The binder, an antibody Fv, covered an arginine-rich strand of a bacterial MIP18 family-like domain-containing protein, along with neighboring strands and one side of a helix. All structures and binding effects described here were computed, and none was measured.

Target: MSSGMPLPVQRKIDSVLQRVKEPETLRSIGELNLVRRVRYSESEKRLIVFMDIADPRSTCMVCSIVNEHLGSSIRRELQREMEREFPGFSVEISG

Starting heavy chain (HC) and light chain (LC): VH: EVQLVQSGAEVKKPGSSVKVSCKASGGNFRRLIISWVRQAPGQGLEWMGGIFSMFGETNYAQKFQGRVTITADESTSTAYMELSSLRSEDTAVYYCARNSEDPDDPGPSWGQGTLVTVSS VL: NFMLTQPHSVSESPGKTVTISCTRSSGSILDGRLYWYQQRPGSAPTTVIYRGDKPPSGVPDRFSGSIDSSSNSASLTISGLKTEDEADYYCQSSDQYTDISVFGGGTKLTVL

Folding the sequences together gives this model.
């Protein structure tokens, strides 16, 4: 059966979450908790990033940090940075 | 609304195995994380392991590594937990719980529990 | 490789506020997703806080969660206590990469 995400992969993901910034506050999307989870499959060459910015129960994070325009900008940068770190992977941003 | 229905109670002998099922209805099974948690009589909750259904990715608590196997069957929307080499201290209620990473997820929910009694 | 420590029991009068702590022994409390569960006798647990501070739909707003990185702990706060809140409460930390999880030992809340 498959095992958990290897530490080197975790470090790559962590580095992306630290360097992708919310453009108005300049805080990283990791610090702002805008990414709910990253799921990784080496065998399928897939990476799925689940965002927490469309969660209807998110208190005020959506109101103060992310609108539709900012959300699109963040998703595009996140997609690009993940593709750079995981060449050959299919990267999906969900949410 | 995702609902979790577990298989019925079981009585087992030491040294045997048990396989508990957890059928998820509603929602998107492929995007579910199914976790298994047990509770011995009068004791607290103890995490055993979990699976992300889409990738079949599993992780187990170190205490159970080598004795537990968690699987998911997308065609039946059912997750399974098999615990081998049973001992009397494995007597517990075994719960499945689901979570989802979807942004409109209503939050974690739990199955009804399955009593497994291991008696010598 | 860490433990989550909760007080064994707490008690408080109806209408008052109680806080249940959940302290992580090593590594940062921020390294995992925090959940809180309520369990009444003979019942399956139910989730009252997920991801540190967010109540699920249908959970009263008098339940709230918080994280304090300086004390390396999470807290469940229940205001306006009702007798129906009498239950066991568990915290859980779930690793954000692997889902490997640890439960706290549980806290029995008595409402007198």
């Amino acid at each position: 059966m498959s095992s958990g995400m290897p530490l080197p992969v975790q470090r790559k993901i962590d580095s992306v979450l630290q360097r992708v910034k919310e453009p108005e506050t300049l805080r990283s999307i990791g610090e702002l908790n805008l990414v709910r989870r990253v799921r990784y499959s080496e065998s399928e060459k897939r990476l799925i990033v689940f965002m927490d910015i469309a969660d209807p129960r998110s208190t005020c994070m959506v109101c103060s940090i992310v609108n539709e325009h900012l959300g699109s900008s963040i998703r595009r940068e996140l997609q690009r940075e993940m593709e750079r770190e995981f060449p050959g992977f299919s990267v999906e941003i969900s949410g | 609304e995702v609902q979790l229905v577990q298989s019925g109670a079981e009585v087992k002998k030491p040294g045997s195995s048990v396989k508990v099922s957890c059928k998820a209805s509603g929602g998107n099974f492929r995007r579910l994380i199914i976790s298994w948690v047990r509770q011995a009589p009068g004791q607290g909750l103890e995490w055993m392991g979990g699976i992300f259904s889409m990738f079949g990715e599993t992780n187990y608590a170190q205490k159970f590594q080598g004795r537990v196997t968690i699987t998911a069957d997308e065609s039946t929307s059912t997750a399974y937990m098999e615990l081998s080499s049973l001992r009397s201290e494995d007597t517990a209620v075994y719960y499945c719980a689901r979570n989802s990473e979807d942004p409109d997820d209503p939050g974690p929910s739990w199955g009804q529990g399955t009593l497994v009694t291991v008696s010598s | 490789n860490f433990m989550l420590t909760q007080p064994h029991s707490v008690s408080e009068s109806p209408g008052k506020t109680v806080t249940i702590s959940c302290t992580r022994s090593s590594g940062s409390i921020l390294d995992g997703r925090l959940y809180w569960y309520q369990q009444r006798p003979g019942s399956a647990p139910t989730t009252v806080i997920y991801r540190g501070d967010k109540p699920p739909s249908g959970v009263p707003d008098r339940f709230s969660g918080s994280i304090d990185s300086s004390s390396n702990s999470a807290s469940l706060t229940i205001s306006g206590l009702k007798t129906e809140d009498e239950a066991d409460y568990y915290c859980q930390s779930s690793d954000q990469y692997t889902d490997i999880s640890v439960f706290g030992g549980g806290t029995k809340l008595t409402v007198l």

Numbering is sequential along each chain. At the start, the CDR loops gathered around target Arg36, Arg37 and Arg39, while CDR-L3 also reached helical residues Gln10, Ile13 and Asp14. Each mutant was made from the best design so far and compared with it.

## LC Asp95Asn and Thr98Asn

In CDR-L3, Asp95 had only grazed target Arg37, and Thr98 had brushed target Met5, Gln10 and Arg37. The double mutant ranked lower and was dropped. Neither asparagine held a steady contact, and HC Ile33, Asn59 and Pro103 lost contacts as well. Removing a negative charge near Arg37 or disturbing the loop could explain this, but the two mutations were not separated.

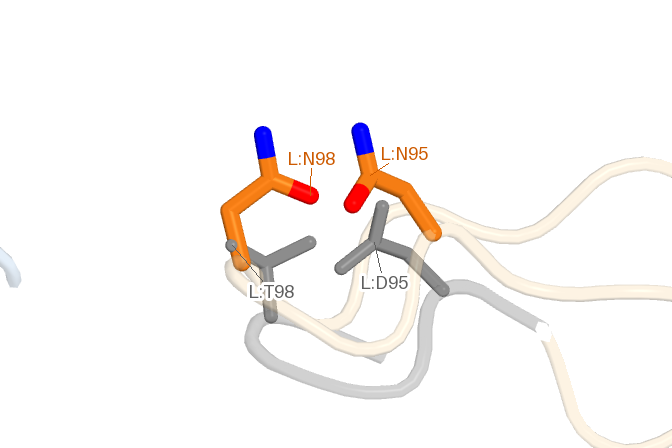
LC Asp95Asn and Thr98Asn are shown with the old binder laid onto the new pose, old side chains gray and new ones orange, with no target residue (blue in other close-ups) near enough to draw. Throughout, dashed lines are the polar contacts of just the one model drawn; a bond that most other predictions lack is treated as absent in the text.

## HC Asp105Asn and LC Arg33Gln

HC Asp105 had made only glancing contact with target Arg36, whereas LC Arg33 lay against that residue and hydrogen-bonded to its backbone. Predicted affinity was far lower, and the pair was discarded. The mutant could not be placed reliably on the target. A weakened grip on Arg36 is plausible, although either mutation could have contributed.

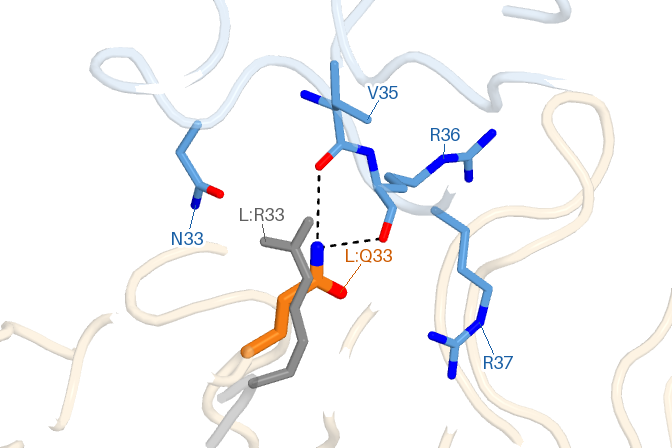
LC Arg33Gln is shown with target Asn33, Val35, Arg36 and Arg37.

## HC Asn99Glu

Asn99, in CDR-H3, had no lasting contact with the target. With glutamate there, the design ranked about the same, so the starting sequence stayed. Glu99 formed a salt bridge with target Arg37, which HC Ile33 now also touched, while HC Pro103 left target Gly95. The new ion pair may only have repaid the cost of taking its charges out of water.

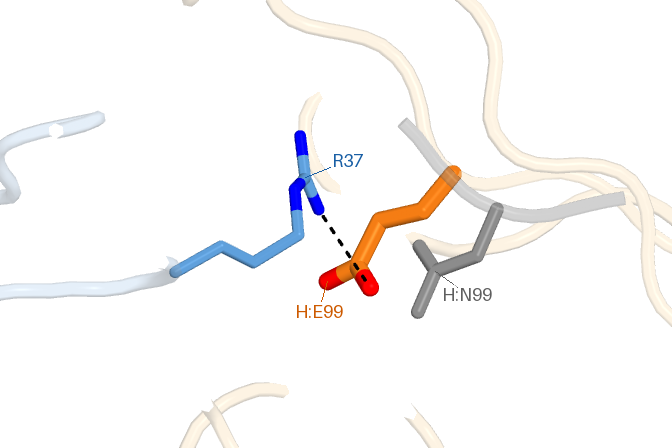
HC Asn99Glu is shown beside target Arg37.

## HC Phe55Glu

The ring of Phe55 in CDR-H2 had rested against target Arg39, Tyr40, Ser41, Arg46 and Ile48. This mutant was predicted to bind far more weakly and was set aside. No dependable binding geometry emerged. Despite the nearby arginines, a carboxylate apparently could not replace a broad nonpolar surface.

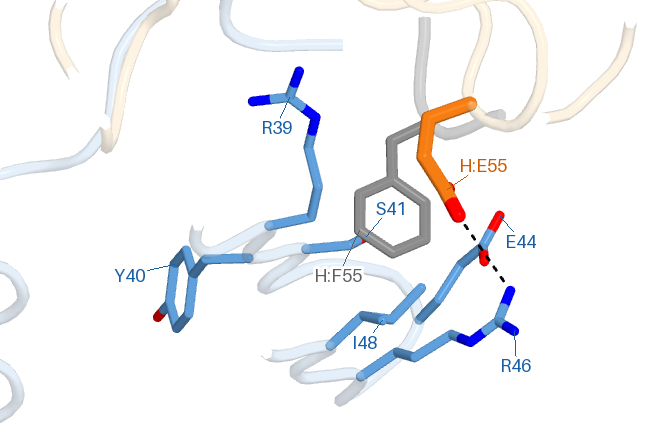
HC Phe55Glu is shown among target Arg39, Tyr40, Ser41, Glu44, Arg46 and Ile48.

## HC Asp104Ser and LC Arg33Gln

HC Asp104 had no steady partner, while LC Arg33 held target Arg36 by packing and a hydrogen bond. The pair was inferior by the score and was not kept. Gln33 preserved the bond to the Arg36 backbone but lost the packing, and Ser104 stayed out of contact. Both mutants containing Gln33 fell behind, which suggests that arginine's long side chain mattered, though each also removed an HC aspartate.

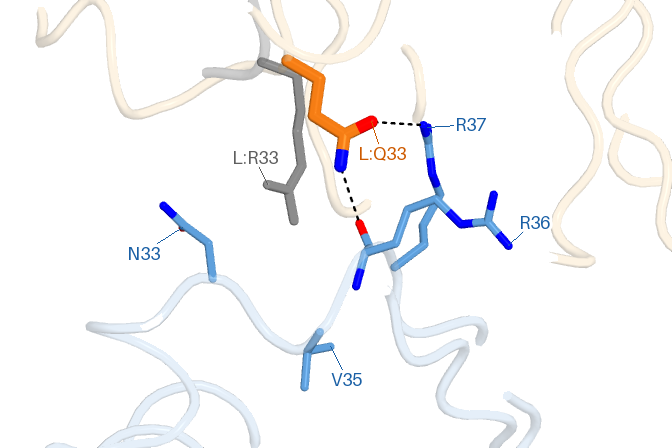
LC Arg33Gln is shown near target Asn33 and Val35 through Arg37.

## HC Asp102Tyr and Asp104Leu

Of these CDR-H3 aspartates, only Asp102 had engaged the target, through a hydrogen bond from its own backbone to Arg36. The mutant ranked far lower and was abandoned. Its position on the target was uncertain. Trading two acids for bulky residues probably reduced attraction to the basic strand, and may have reshaped the loop.

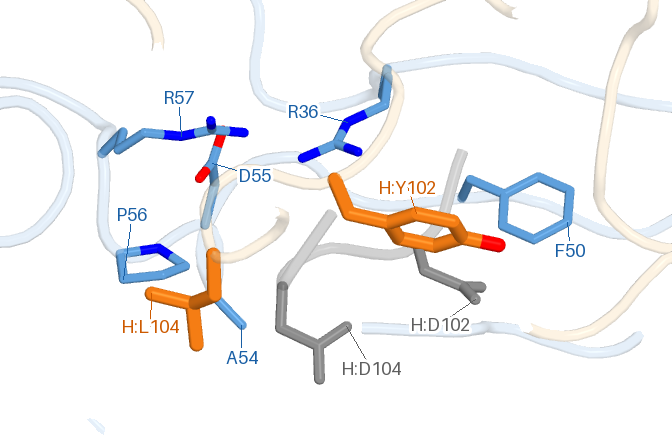
HC Asp102Tyr and Asp104Leu are laid onto the earlier pose, near target Arg36, Phe50 and Ala54 through Arg57.

## HC Asn59Ser and LC Asp99Pro

HC Asn59 had hydrogen-bonded to the backbone of target Gly4, and LC Asp99 had formed salt bridges with target Arg37 and Arg39. Together the mutations were predicted to destabilize the complex severely, and neither was retained. No trustworthy arrangement was found. Proline removes the charge and constrains the backbone, making it the likelier cause, but it was not tested alone.

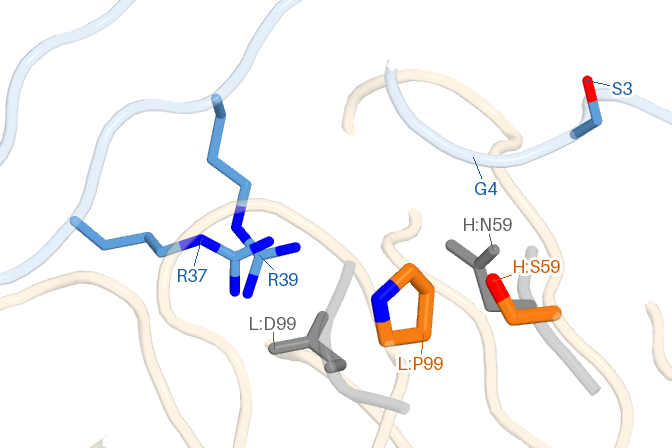
HC Asn59Ser and LC Asp99Pro are laid onto the earlier pose, with target Ser3, Gly4, Arg37 and Arg39.

## LC Leu30Ile

Leu30 in CDR-L1 had no consistent target contact. Predicted affinity was essentially unchanged, and leucine stayed. Ile30 found no partner either, although LC Tyr35 gained a hydrogen bond to target Arg36 and HC Pro103 lost target Gly95. A conservative swap outside the contact surface presumably had little to alter.

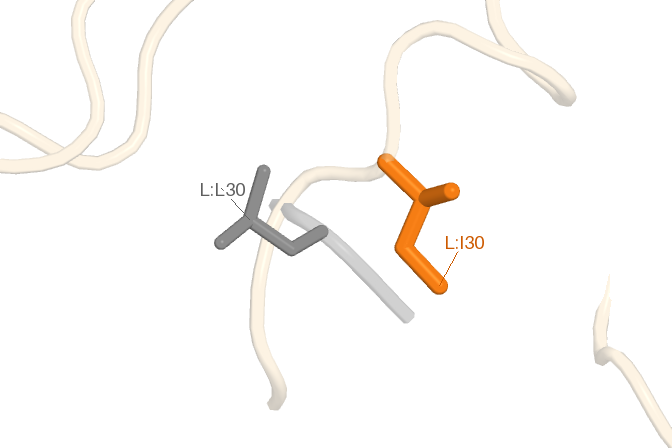
LC Leu30Ile is shown with the old binder laid onto the new pose and no target residue close enough to draw.

## LC Arg51Gln

Arg51 in CDR-L2 had formed a salt bridge with target Asp52 while lying against target Arg36, despite their like charges. The glutamate-free swap to neutral glutamine ranked far lower and was rejected. The model gave no clear placement for it. The bridge and packing were probably worth more than any relief from repulsion.

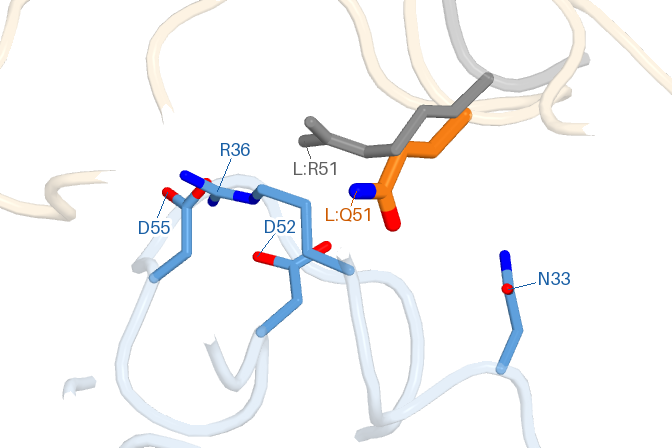
LC Arg51Gln is shown with target Asn33, Arg36, Asp52 and Asp55.

## LC Asp31Arg

Asp31 in CDR-L1 had made no steady contact. The charge reversal was predicted to bind far more tightly and became the best design so far. Arg31 hydrogen-bonded to target Gln10, and CDR-L3 gained hydrogen bonds from Gln96 to the backbone of target Val35 and from the Tyr97 backbone to target Arg39. With target Asp14 nearby, a long cation likely suited the helix better than a short anion.

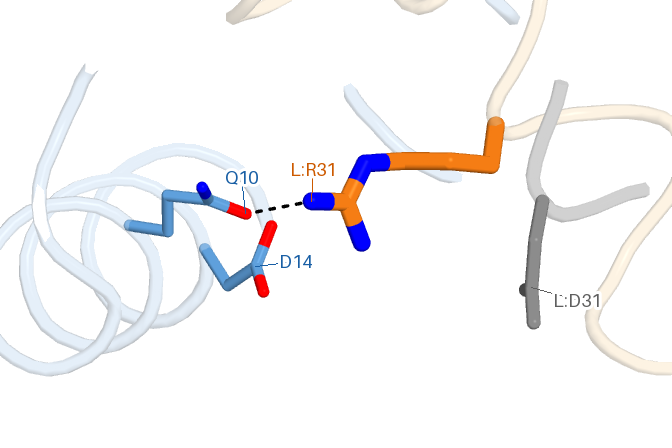
LC Asp31Arg is shown with target Gln10 and Asp14.

## LC Tyr97Phe

Tyr97 had nestled among target Met5, Gln10, Ile13, Asp14 and Val38, hydrogen-bonding to Asp14 and, through its backbone, to Arg39. Without the hydroxyl, predicted affinity was lower, so tyrosine remained. Phe97 kept the packing and added target Leu17, but both hydrogen bonds disappeared. The hydroxyl probably helped fix the residue in place.

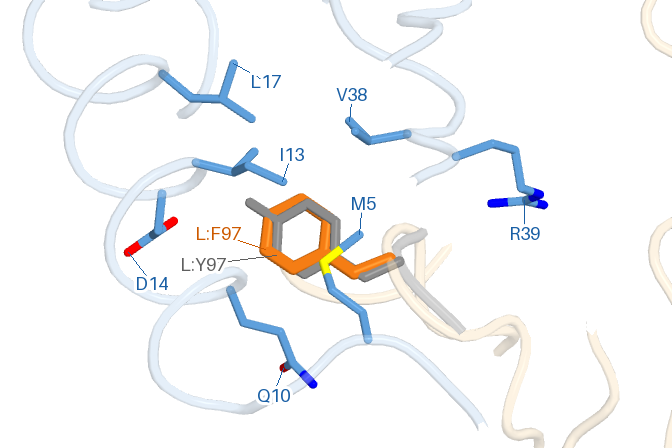
LC Tyr97Phe is shown among target Met5, Gln10, Ile13, Asp14, Leu17, Val38 and Arg39.

## HC Met54Val and Glu101Trp

Met54 had touched target Ile48. Glu101 had formed salt bridges with target Arg36 and Arg37, leaned on Phe50 and bonded to Arg36 through its backbone. The mutant was far inferior by the score and went no further. Its contacts could not be assigned with confidence. Replacing a central acid with a large indole seems the likelier problem, though Val54 may have contributed.

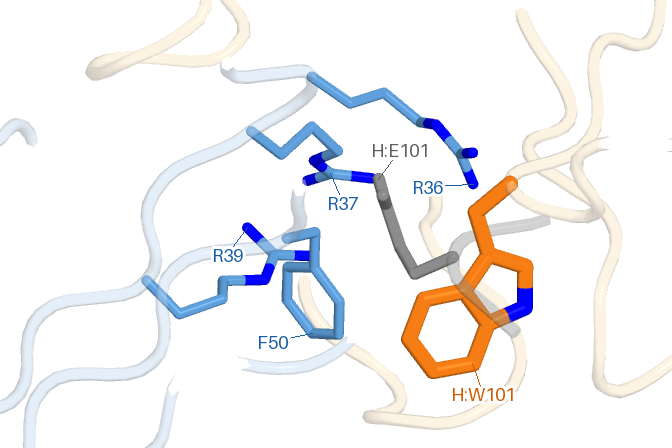
HC Glu101Trp is shown with target Arg36, Arg37, Arg39 and Phe50.

## HC Asn99Glu and LC Gln96Ile

HC Asn99 had only skimmed target Arg37. LC Gln96 had hydrogen-bonded to the backbone of target Val35 and paired backbone to backbone with Val38. The combination ranked higher, and both mutations were carried forward alongside LC Arg31.

Ile96 kept the backbone pairing, packed against target Val35, Arg36 and Val38, and bonded to Arg39 through its backbone. Glu99 still only skimmed Arg37. The binder shifted, bringing HC Phe55 onto target Phe50 and LC Leu30 onto target Gln18. HC Arg30 moved away from the like-charged target Arg46, while HC Arg31 lost its bridge to target Glu92. The contacts point toward Ile96, as does the earlier neutral result for Glu99, but that came from a different background and the gain belongs to the pair.

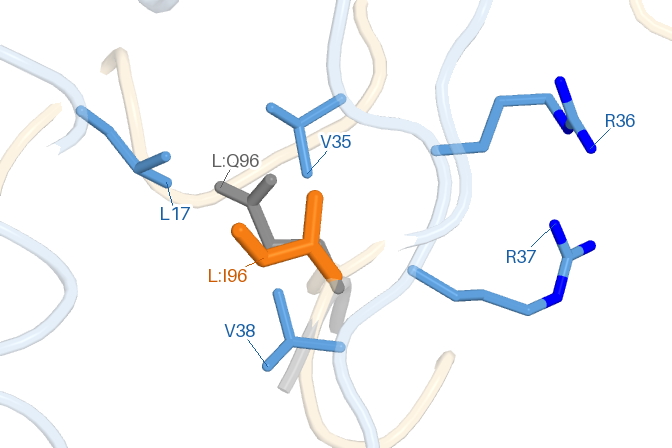
LC Gln96Ile is shown with target Leu17 and Val35 through Val38.

## LC Ile96Tyr

Ile96 had fitted against target Val35, Arg36 and Val38. Tyrosine was predicted to destabilize the complex and was not adopted. It kept the backbone pairing, reached target Leu17 and hydrogen-bonded to Asp14, but the binder moved. HC Glu101 lost its bridge to target Arg37 and its contact with Phe50, and LC Arg33 exchanged its bond to the target Arg36 backbone for a bridge to Asp52. Accommodating the ring apparently cost more elsewhere than it gained locally.

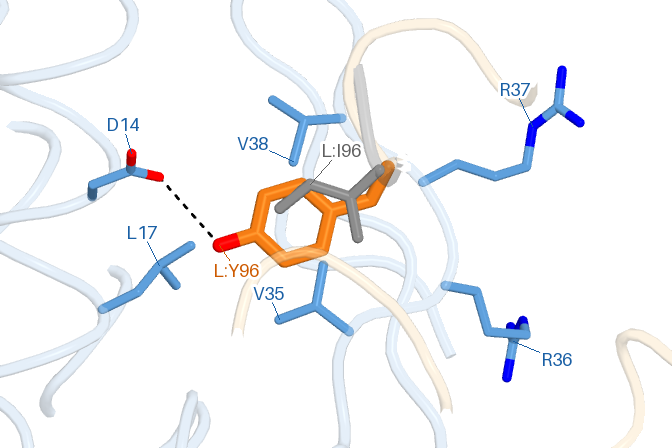
LC Ile96Tyr is shown with target Asp14, Leu17 and Val35 through Val38.

## LC Arg31Tyr and Tyr97Arg

Arg31 had hydrogen-bonded to target Gln10 and by now also formed a salt bridge with Asp14. Tyr97 had contacted target Met5, Ile13 and Val38 and bonded to Asp14 and Arg39. The mutant was predicted to bind much more weakly and was discarded. In a shifted complex, Tyr31 had no stable partner, while Arg97 bridged to Asp14 but lost Val38 and Arg39. Relocating the positive charge seemingly could not replace the original pair's hold on both helix and strand.

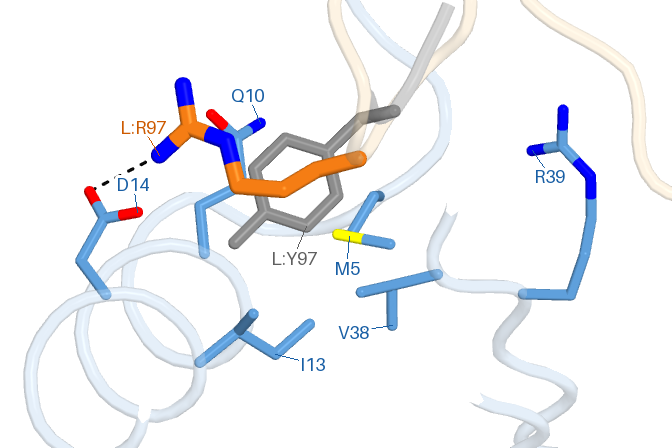
LC Tyr97Arg is shown among target Met5, Gln10, Ile13, Asp14, Val38 and Arg39.

## LC Ile96Asp

This mutation put a short acid where isoleucine had touched target Val35, Arg36 and Val38. Predicted affinity was far lower, and isoleucine stayed. Asp96 retained only the backbone pairing with Val38. The binder shifted, separating HC Phe55 from target Phe50 and breaking the bridge from HC Glu57 to target Arg39. A carboxylate probably suited this valine-lined spot poorly, despite the surrounding arginines.

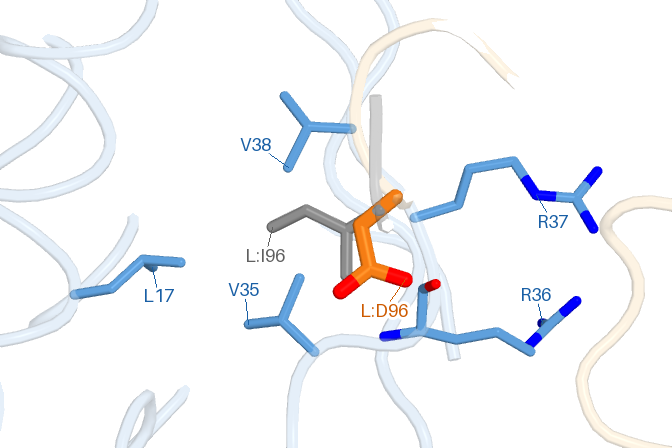
LC Ile96Asp is shown with target Leu17 and Val35 through Val38.

## The best design and what the predictions favored

The best design overall carried HC Asn99Glu, LC Asp31Arg and LC Gln96Ile. It ranked far higher than the start, with a confidently modelled interface.

Final sequence: VH: EVQLVQSGAEVKKPGSSVKVSCKASGGNFRRLIISWVRQAPGQGLEWMGGIFSMFGETNYAQKFQGRVTITADESTSTAYMELSSLRSEDTAVYYCARESEDPDDPGPSWGQGTLVTVSS VL: NFMLTQPHSVSESPGKTVTISCTRSSGSILRGRLYWYQQRPGSAPTTVIYRGDKPPSGVPDRFSGSIDSSSNSASLTISGLKTEDEADYYCQSSDIYTDISVFGGGTKLTVL

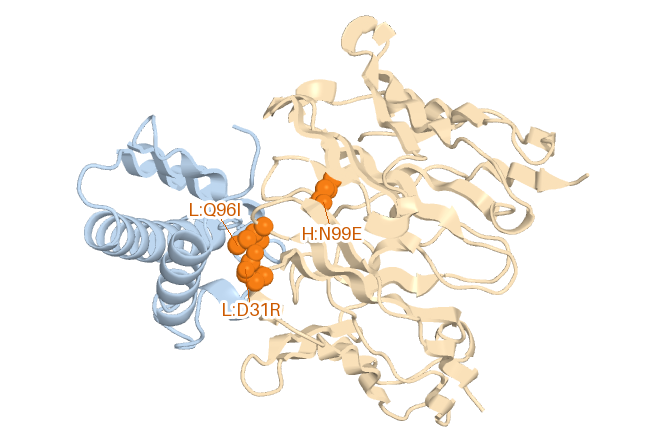
The final complex is shown with the target pale blue, the binder pale orange and the side chains that differ from the start as orange spheres.

Facing the target helix, the predictions favored arginine at LC 31 for Gln10 and Asp14, the clearest gain from one mutation, and tyrosine at LC 97 for both packing and hydrogen bonding. Against target Val35 and Val38, they favored a medium-sized nonpolar residue at LC 96 over a larger ring and especially over an acid.

Around the basic strand, they favored keeping acids at HC 101 and LC 99 and arginine at LC 33, although that evidence came from double mutants. Single mutants supported the aromatic ring at HC 55 and the arginine at LC 51 that paired with target Asp52. The changes to avoid were stripping acids from the CDR3 loops and replacing nonpolar contacts with negative charge simply because target arginines lay nearby.